# Editing an antibody Fv against an anti-sigma factor antagonist

The target is an anti-sigma factor antagonist from Micromonosporaceae, possibly a single domain of it: MAFDCTIERQDDRLVVVPEGDIDVASAAAMRQVLQQIMDRREYHHIDVDMRAVTFLDSSGLGMFVAAHRAATARGVALRLIEPGPVVRMVLEVTNLNEVLTGTTAQPS

The starting Fv, numbered sequentially along each chain: VH: EVQLVQSGAEVKKPGSSVKVSCKASGYTSSNYNFSWVRQAPGQGLEWMGEIIPVIGITYYAQKFQGRVTITADESTSTAYMELSSLRSEDTAVYYCARGPNIVDVGLTYWGQGTLVTVSS VL: NFMLTQPHSVSESPGKTVTISCTRSSGDIGSFFIQWYQQRPGSAPTTVIYRDDERPSGVPDRFSGSIDSSSNSASLTISGLKTEDEADYYCQSFDSSLNALVFGGGTKLTVL

Backbone model:
């Protein structure tokens, strides 16, 4: 179960860029990365760039909700950005777009 | 405004189960959660667990794992908490509560509470 | 896993100021926001402090919250104490590893 992502630093912001599928096999690894970033308390903004994510199931979605709850409880802004068509549909069907992206159905 | 209305008080025998309901009204969004918190007589608040119906996820406090089942019916905006294998120490007021949204972990809305008495 | 410890009881006279502490056993108190709830006898809890130091609409400005990193604690301060403030008070935090709410043991405030 290999989880791979790129992390880019922009002042008080980190951009985390996962690639491929976010499902039961990879969700735990992704959660762990996000938790470690938040535990450092160096950044108040974490963007997860979903552009290269091709699949998102209930395990991945649940992981992002849990990560967002932890971030909100710490005063850290965690948001999904650049969702592709599949991810965007999942967010719309579950009515979680506003919660997880921090905006309406699309970035502004 | 959000309102949480719970089912009425119950008297139960040891070894039985109880199922408490919590109906929510006044929502303008389908994104809601339900937490369950209990309070034994003269004691403090104790978190039991939570459900986030839109994604079907439940969380349980370790102490209640295996005895508590939290469910929701989205069509009626109602959550349920079922506690099995009741003991006298389960006598308590059971509250449902929630935050302003599913990601905020503070509990801003509370039901009126449901007294469950477990006696022989 | 951590605990939040509160004094069992505090008392003070009307018009005075009282402070109720909430000490975290392990890890930093500042890692997650602290909420404070008031519970009058026979009633459900209500929020008096949200996100460490914010007051919900309708809560008097004599209620305030603060965080002290050096003692690893949060505090609820009630100034201009009124007899109606007599209640139980609970602090609450979040354990992200368990996705669980953690309540303090509660403090009974008596206004004499």
């Amino acid at each position: 179960m290999a989880f791979d992502c790129t992390i880019e630093r922009q002042d008080d912001r980190l951009v985390v860029v996962p690639e491929g599928d976010i499902d039961v096999a990879s969700a735990a690894a992704m959660r762990q990365v996000l938790q470690q970033i938040m535990d450092r308390r160096e950044y108040h903004h974490i963007d997860v760039d979903m552009r290269a994510v091709t699949f998102l199931d209930s395990s991945g979605l649940g992981m992002f909700v849990a990560a967002h709850r932890a971030a909100t409880a710490r005063g850290v802004a965690l948001r999904l950005i650049e969702p592709g068509p599949v991810v965007r549909m999942v967010l719309e069907v579950t009515n979680l777009n506003e919660v997880l992206t921090g905006t309406t159905a699309q970035p502004s | 405004e959000v309102q949480l209305v719970q089912s009425g008080a119950e008297v139960k025998k040891p070894g039985s189960s109880v199922k408490v309901s919590c109906k929510a009204s006044g929502y303008t969004s389908s994104n809601y959660n339900f937490s369950w918190v209990r309070q034994a007589p003269g004691q403090g608040l104790e978190w039991m667990g939570e459900i986030i119906p839109v994604i079907g996820i439940t969380y349980y406090a370790q102490k209640f794992q295996g005895r508590v089942t939290i469910t929701a019916d989205e069509s009626t905006s109602t959550a349920y908490m079922e506690l099995s294998s009741l003991r006298s120490e389960d006598t308590a007021v059971y509250y449902c509560a929630r935050g302003p949204n599913i990601v905020d972990v503070g509990l801003t809305y509370w039901g009126q509470g449901t007294l469950v008495t477990v006696s022989s | 896993n951590f605990m939040l410890t509160q004094p069992h009881s505090v008392s003070e006279s009307p018009g005075k100021t009282v402070t109720i502490s909430c000490t975290r056993s392990s890890g930093d108190i500042g890692s997650f926001f602290i909420q404070w709830y008031q519970q009058r006898p026979g009633s459900a809890p209500t929020t008096v402090i949200y996100r460490d130091d914010e007051r919900p609409s309708g809560v008097p400005d004599r209620f305030s919250g603060s965080i002290d990193s050096s003692s690893n604690s949060a505090s609820l301060t009630i100034s201009g104490l009124k007899t109606e403030d007599e209640a139980d008070y609970y602090c609450q935090s979040f354990d992200s590893s368990l996705n669980a709410l953690v309540f303090g043991g509660g403090t009974k405030l008596t206004v004499l």

All structures and binding effects here are computed, and it would take experiments to confirm them.

## 1. Light Asn99Tyr

Light Asn99Tyr makes predicted binding much weaker than in the starting design, our first incumbent. The CDR-L3 asparagine hydrogen-bonds to Arg69 on a target helix. With tyrosine the complex cannot be modelled reliably, so the cause is an inference: a long aromatic side chain probably cannot reproduce the short amide's bond.

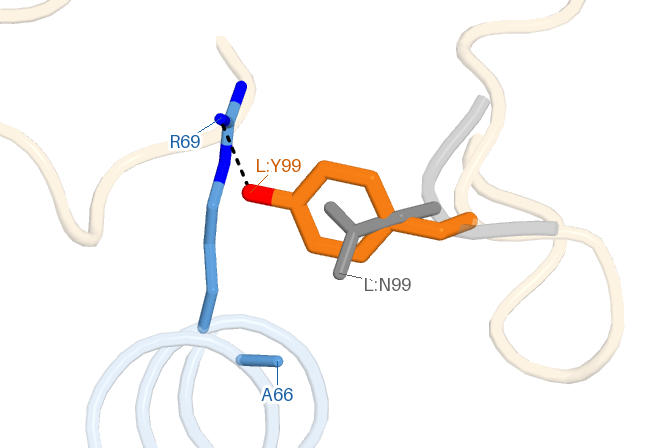
Light Asn99Tyr near target Ala66 and Arg69, with the old side chain gray, the new one orange and target residues blue. Throughout, dashed lines are the polar contacts of just the one model drawn; some don't hold up in repeat predictions, and the text doesn't count them.

## 2. Heavy Pro100Glu

Heavy Pro100Glu is predicted to be harmful, and the incumbent stays. This CDR-H3 proline has no consistent contact with the target, and the glutamate variant yields no dependable binding geometry. Replacing proline can change a loop's shape, but the contacts do not explain the loss.

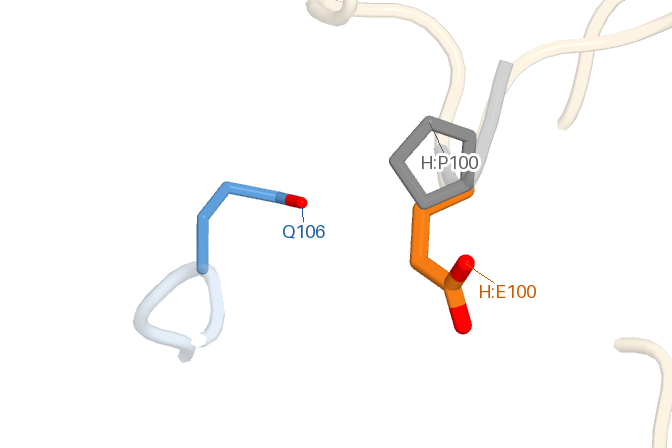
Heavy Pro100Glu, shown with target Gln106.

## 3. Heavy Val54Met + heavy Val105Trp

With heavy Val54Met + heavy Val105Trp, the modelled interaction gets much weaker. In the incumbent, heavy Val54 in CDR-H2 rests against target Thr94 and Leu96, while heavy Val105 in CDR-H3 lies against target Arg69. The variant's placement is uncertain. Both replacements are larger, so crowding is plausible, but neither can be blamed individually.

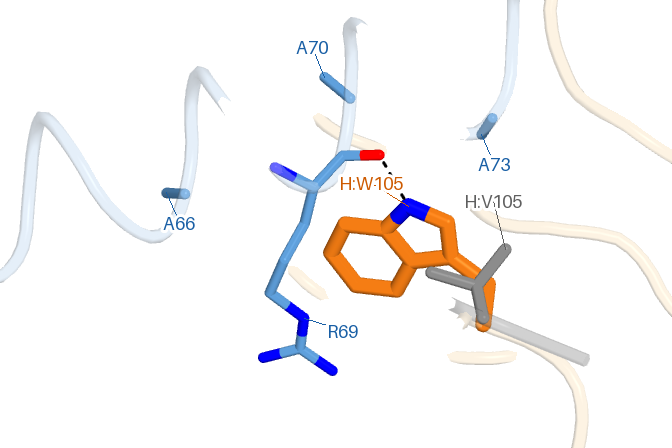
Heavy Val105Trp with target Ala66, Arg69, Ala70 and Ala73.

## 4. Heavy Val105Thr

Predicted affinity is lower with heavy Val105Thr. Threonine keeps roughly the shape of the valine lying against target Arg69, but trades a methyl for a hydroxyl. No trustworthy structure emerges. A reasonable guess is that this spot prefers a nonpolar surface, since burying a hydroxyl is costly without a hydrogen-bond partner.

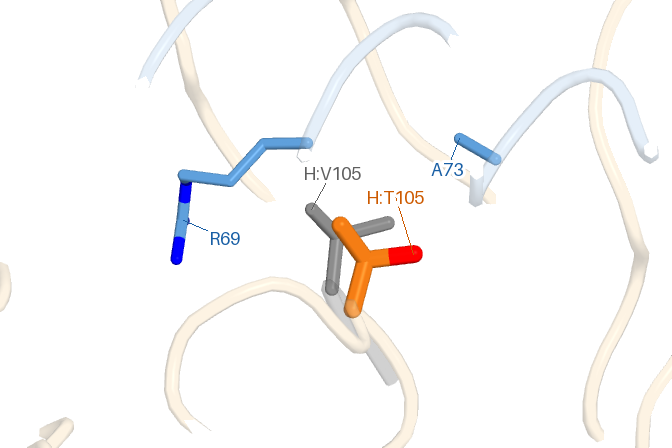
Heavy Val105Thr beside target Arg69 and Ala73.

## 5. Light Asp28Ser

Light Asp28Ser weakens predicted binding. The CDR-L1 aspartate sits against Arg41 in a target loop and forms a salt bridge with it. The serine variant cannot be placed with confidence, but a neutral side chain cannot supply that charge pairing, which is the likely cost.

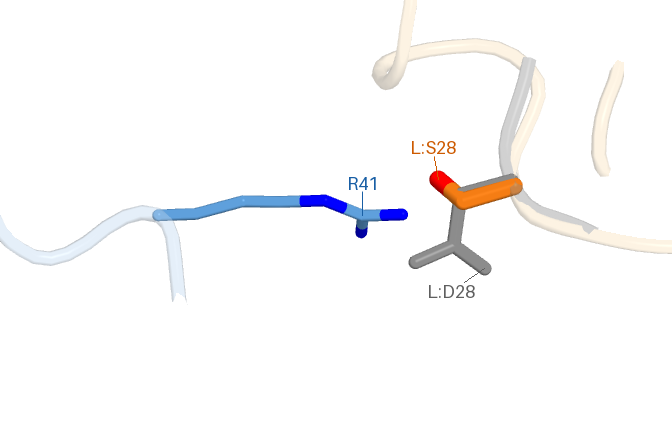
Light Asp28Ser with target Arg41.

## 6. Heavy Ile102Val

Heavy Ile102Val is predicted to be harmless but no improvement, so the incumbent keeps isoleucine. Either CDR-H3 residue touches target Val99 and hydrogen-bonds through its backbone to target Arg69. Nearby, heavy Val105 gains contact with target Ala73. Isoleucine's extra carbon appears dispensable when the side chain stays branched and hydrophobic.

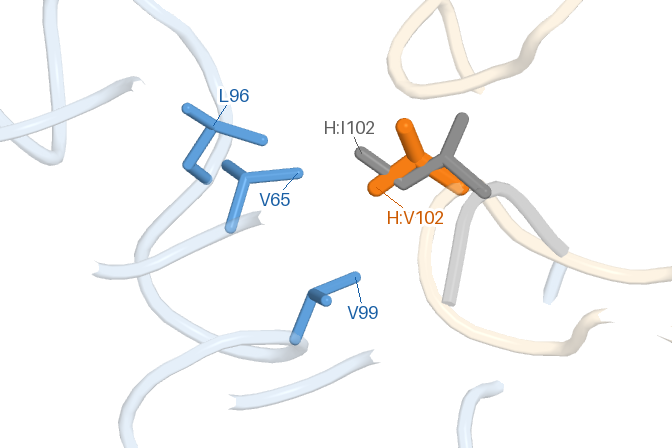
Heavy Ile102Val among target Val65, Leu96 and Val99.

## 7. Heavy Ile102Arg

Predicted affinity is far lower with heavy Ile102Arg. Isoleucine offers a nonpolar surface to target Val99, whereas arginine brings a long, charged side chain to the same place, and the model finds no convincing arrangement. Taken with round 6, this suggests that the site accepts a little trimming but resists added charge, length or both.

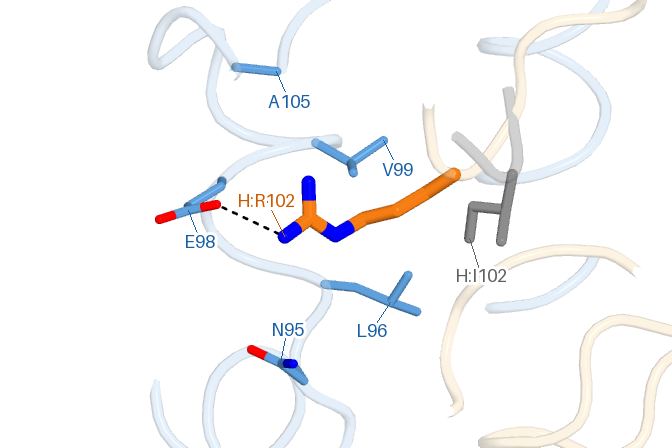
Heavy Ile102Arg with target Asn95, Leu96, Glu98, Val99 and Ala105.

## 8. Light Phe33Val

Light Phe33Val is predicted to be very harmful. The CDR-L1 phenylalanine covers target Ala73 and Gly75, where a helix gives way to a loop, and its backbone hydrogen-bonds to that of target Ala73. The variant's contacts are too uncertain to read. Smaller, beta-branched valine may both remove the broad packing surface and disturb that backbone pairing.

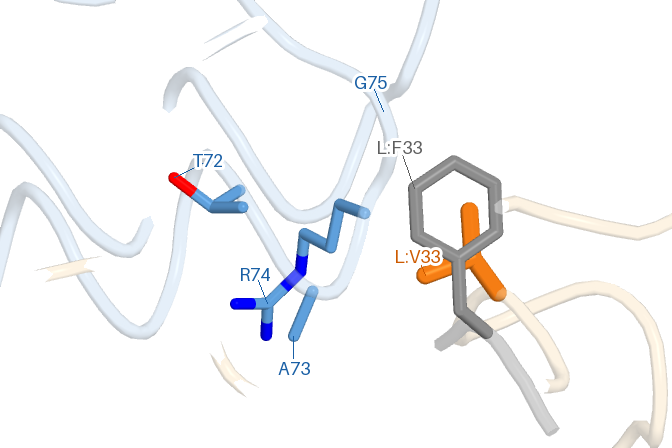
Light Phe33Val alongside target Thr72, Ala73, Arg74 and Gly75.

## 9. Heavy Asn31Val

With heavy Asn31Val, the modelled interaction gets stronger, and this design becomes the incumbent. The CDR-H1 asparagine hydrogen-bonds to the backbone of target Asn95, a loop residue, while valine nestles against that residue instead. Elsewhere, light Phe94 loses contact with target Ala70. A hydrogen bond competing with water can be worth little, so compact nonpolar packing may be the better trade here.

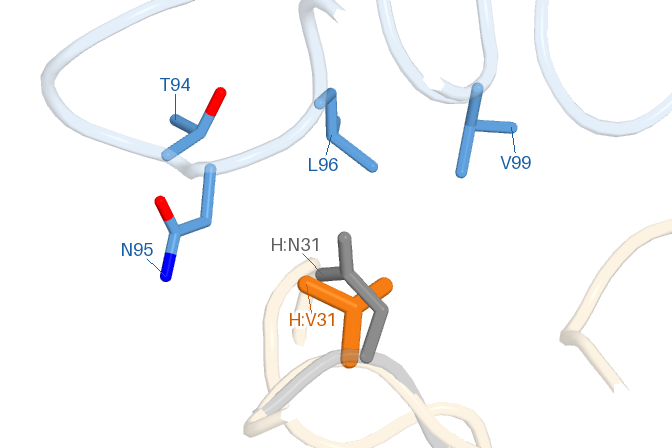
Heavy Asn31Val with target Thr94, Asn95, Leu96 and Val99.

## 10. Heavy Ile55Trp

Heavy Ile55Trp leaves predicted binding much weaker than the new incumbent's. The CDR-H2 isoleucine leans on Val65 in a target helix, and with tryptophan no reliable complex is found. The large, rigid indole probably needs more room than this helix surface allows, even though it is hydrophobic.

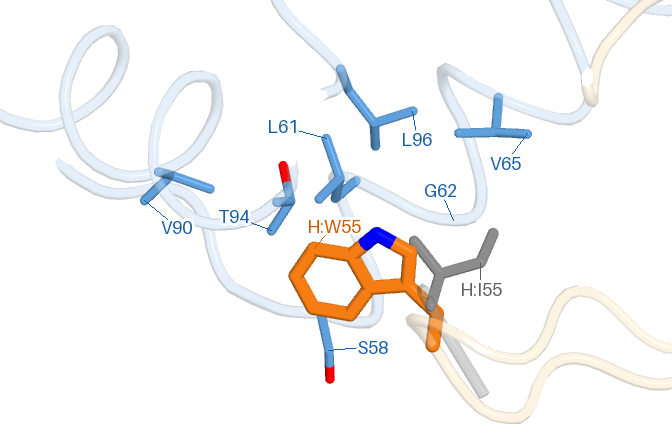
Heavy Ile55Trp amid target Ser58, Leu61, Gly62, Val65, Val90, Thr94 and Leu96.

## 11. Heavy Ile52Glu + light Phe94Asp

The pair heavy Ile52Glu + light Phe94Asp lowers predicted affinity. Heavy Ile52 in CDR-H2 only grazes target Val65 and Arg69, and glutamate makes no lasting contact. Light Phe94 in CDR-L3 lies against target Arg69 and Ala73, while aspartate retains only the alanine contact.

Around them, heavy Ile102 gains target Val65, heavy Val105 shifts from target Arg69 to Thr72, and light Phe33 loses target Arg74. Neither new acid forms a salt bridge with target Arg69, so the pair seems to give up packing without compensation. Their separate effects are unknown.

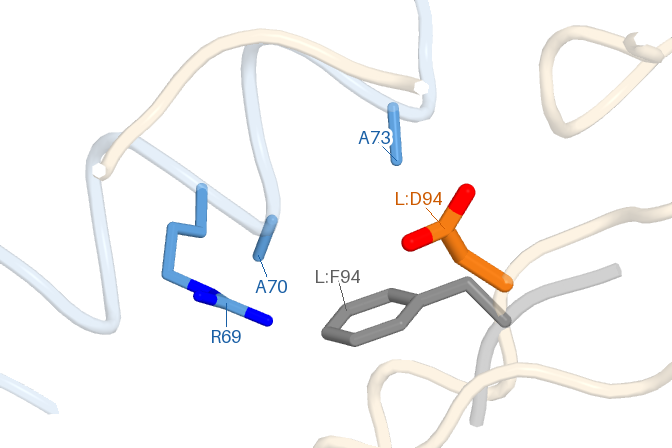
Light Phe94Asp near target Arg69, Ala70 and Ala73.

## 12. Light Phe33Tyr

Predicted binding is essentially unchanged by light Phe33Tyr, and the edit is not carried forward. Tyrosine preserves the backbone hydrogen bond to target Ala73 and the packing against target Ala73 and Gly75, though contact with target Arg74 drops away. Compared with valine in round 8, this points to the aromatic ring as the useful feature.

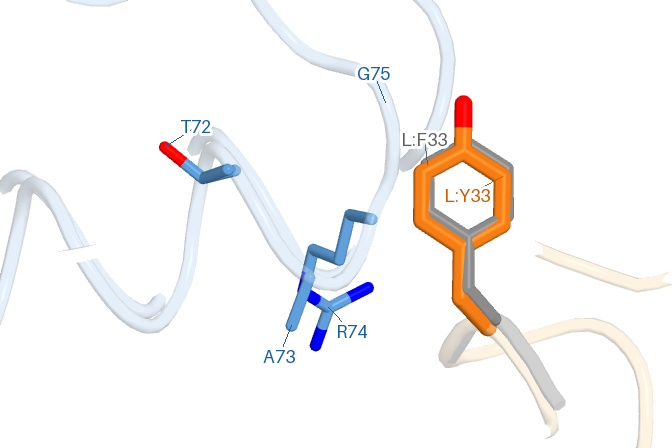
Light Phe33Tyr with target Thr72, Ala73, Arg74 and Gly75.

## 13. Heavy Ile55Leu + light Phe32Leu

Heavy Ile55Leu + light Phe32Leu is predicted to be helpful, and both edits join heavy Asn31Val in the incumbent. Where heavy Ile55 touches only target Val65, leucine also reaches target Leu61 and Leu96. In CDR-L1, light Leu32 keeps phenylalanine's contacts with target Ala73 and Arg74.

Light Ser96 gains a hydrogen bond to target Arg74 as light Phe33 loses touch with that arginine, and heavy Ile102 picks up target Val65. Different branching may suit the hydrophobic patch on the heavy side, and a smaller residue may make room for the new bond on the light side. Neither edit is tested alone, so the credit cannot be divided.

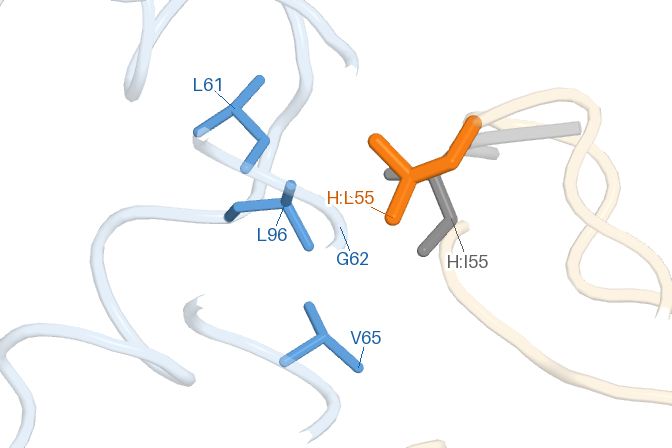
Heavy Ile55Leu beside target Leu61, Gly62, Val65 and Leu96.

## 14. Heavy Pro100Glu

On this incumbent, heavy Pro100Glu raises predicted affinity and is kept. Neither proline nor glutamate contacts the target consistently. Target Leu96 simply gains contact with heavy Val31 and loses it with heavy Leu55, which does not clearly explain the gain. The same edit is predicted to be harmful in round 2, so its effect seems to depend on the intervening edits, perhaps through the shape of CDR-H3.

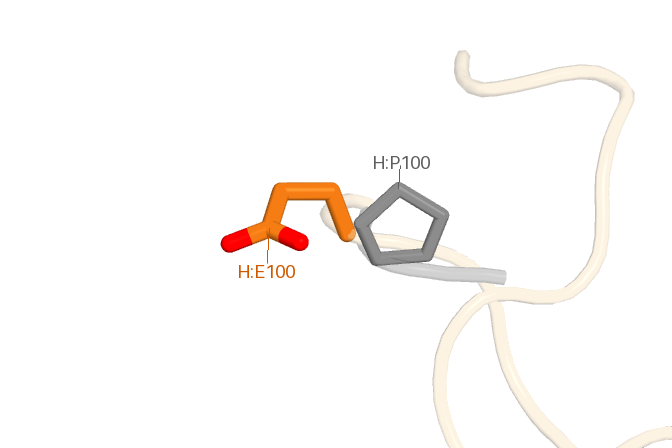
Heavy Pro100Glu, with no target residue close enough to be drawn.

## 15. Light Leu32Tyr

The modelled interaction gets weaker with light Leu32Tyr. Tyrosine keeps leucine's contacts with target Ala73 and Arg74 and adds target Ala70. Heavy Leu55 regains target Leu96, and light Phe33 regains target Arg74. However, the hydrogen bond from light Ser96 to target Arg74 disappears. It is also absent with light Phe32, so an aromatic ring here may obstruct a bond worth more than the extra packing.

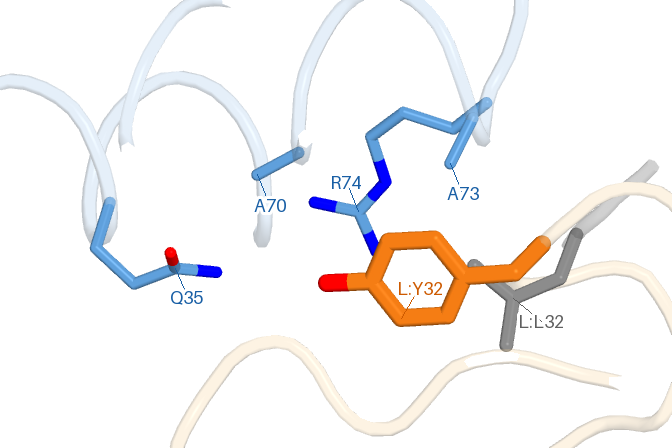
Light Leu32Tyr with target Gln35, Ala70, Ala73 and Arg74.

## 16. Heavy Tyr59Phe

Heavy Tyr59Phe gives weaker predicted binding. The CDR-H2 tyrosine just brushes target Ala66 and Arg69, and phenylalanine brushes only the arginine. Meanwhile, heavy Leu55 exchanges target Val65 for Leu96. The hydroxyl may help position this region, but such light contacts leave the cause unclear.

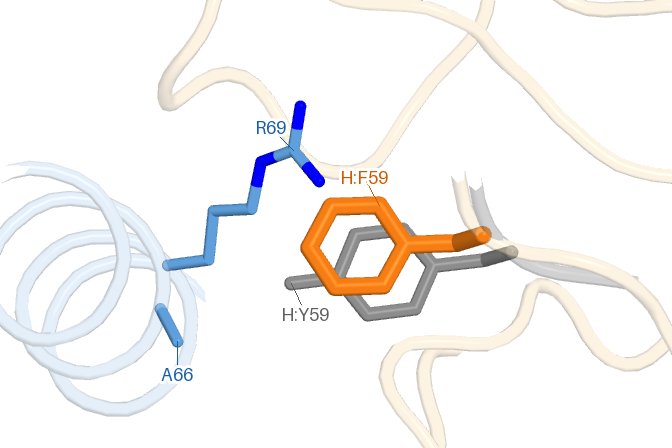
Heavy Tyr59Phe near target Ala66 and Arg69.

## 17. Light Ser31Ala

Light Ser31Ala leaves predicted affinity about the same, so the incumbent stands. The CDR-L1 serine rests against target Arg41, whereas alanine only skims target Arg41, Ala73 and Arg74. The serine hydroxyl appears to contribute little.

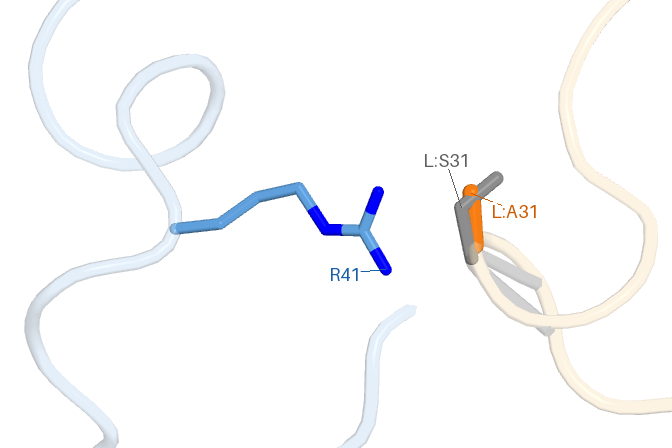
Light Ser31Ala beside target Arg41.

## The final design and what the predictions favor

The best design overall comes from round 14 and carries heavy Asn31Val + heavy Ile55Leu + heavy Pro100Glu + light Phe32Leu. Its predicted binding is much stronger than the starting design's, and its interface is modelled with moderate confidence.

Final sequences: VH: EVQLVQSGAEVKKPGSSVKVSCKASGYTSSVYNFSWVRQAPGQGLEWMGEIIPVLGITYYAQKFQGRVTITADESTSTAYMELSSLRSEDTAVYYCARGENIVDVGLTYWGQGTLVTVSS VL: NFMLTQPHSVSESPGKTVTISCTRSSGDIGSLFIQWYQQRPGSAPTTVIYRDDERPSGVPDRFSGSIDSSSNSASLTISGLKTEDEADYYCQSFDSSLNALVFGGGTKLTVL

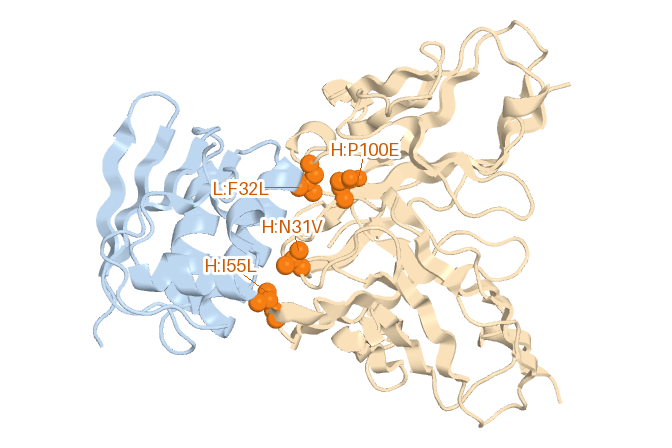
The whole final complex, with the target pale blue, the binder pale orange and side chains that differ from the start as orange spheres.

On the heavy chain, the predictions favor modestly sized aliphatic side chains. Heavy Val31, Val54, Leu55 and Ile102 cover the surface formed by target Leu61, Val65, Thr94, Asn95 and Leu96, with valine also acceptable at heavy position 102. Heavy Val103 and Val105 extend this packing along the target helix from His68 to Ala73. At that helix's end, the favored light chain offers an aromatic ring at position 33 and leucine over tyrosine at position 32, with light Phe94 against target Arg69 and Ala73.

The predictions also favor keeping polar partners for the target's arginines: light Asp28 for Arg41, light Ser96 for Arg74, and light Asn99 for Arg69. Target Arg69 additionally pairs with heavy Glu50 and the heavy Ile102 backbone. Light Ser96 and heavy Glu50 are never edited, so their roles rest on the modelled contacts.

The changes to avoid, by these predictions, are bulky aromatics at heavy 55 and light 99, arginine at heavy 102, threonine at heavy 105, and removing the light Asp28 charge, the light Phe33 ring or the heavy Tyr59 hydroxyl. Adding acids near target Arg69 does not guarantee a salt bridge. Heavy Glu100 is favored only in the later background, so a rejected edit can deserve another try once the design has changed.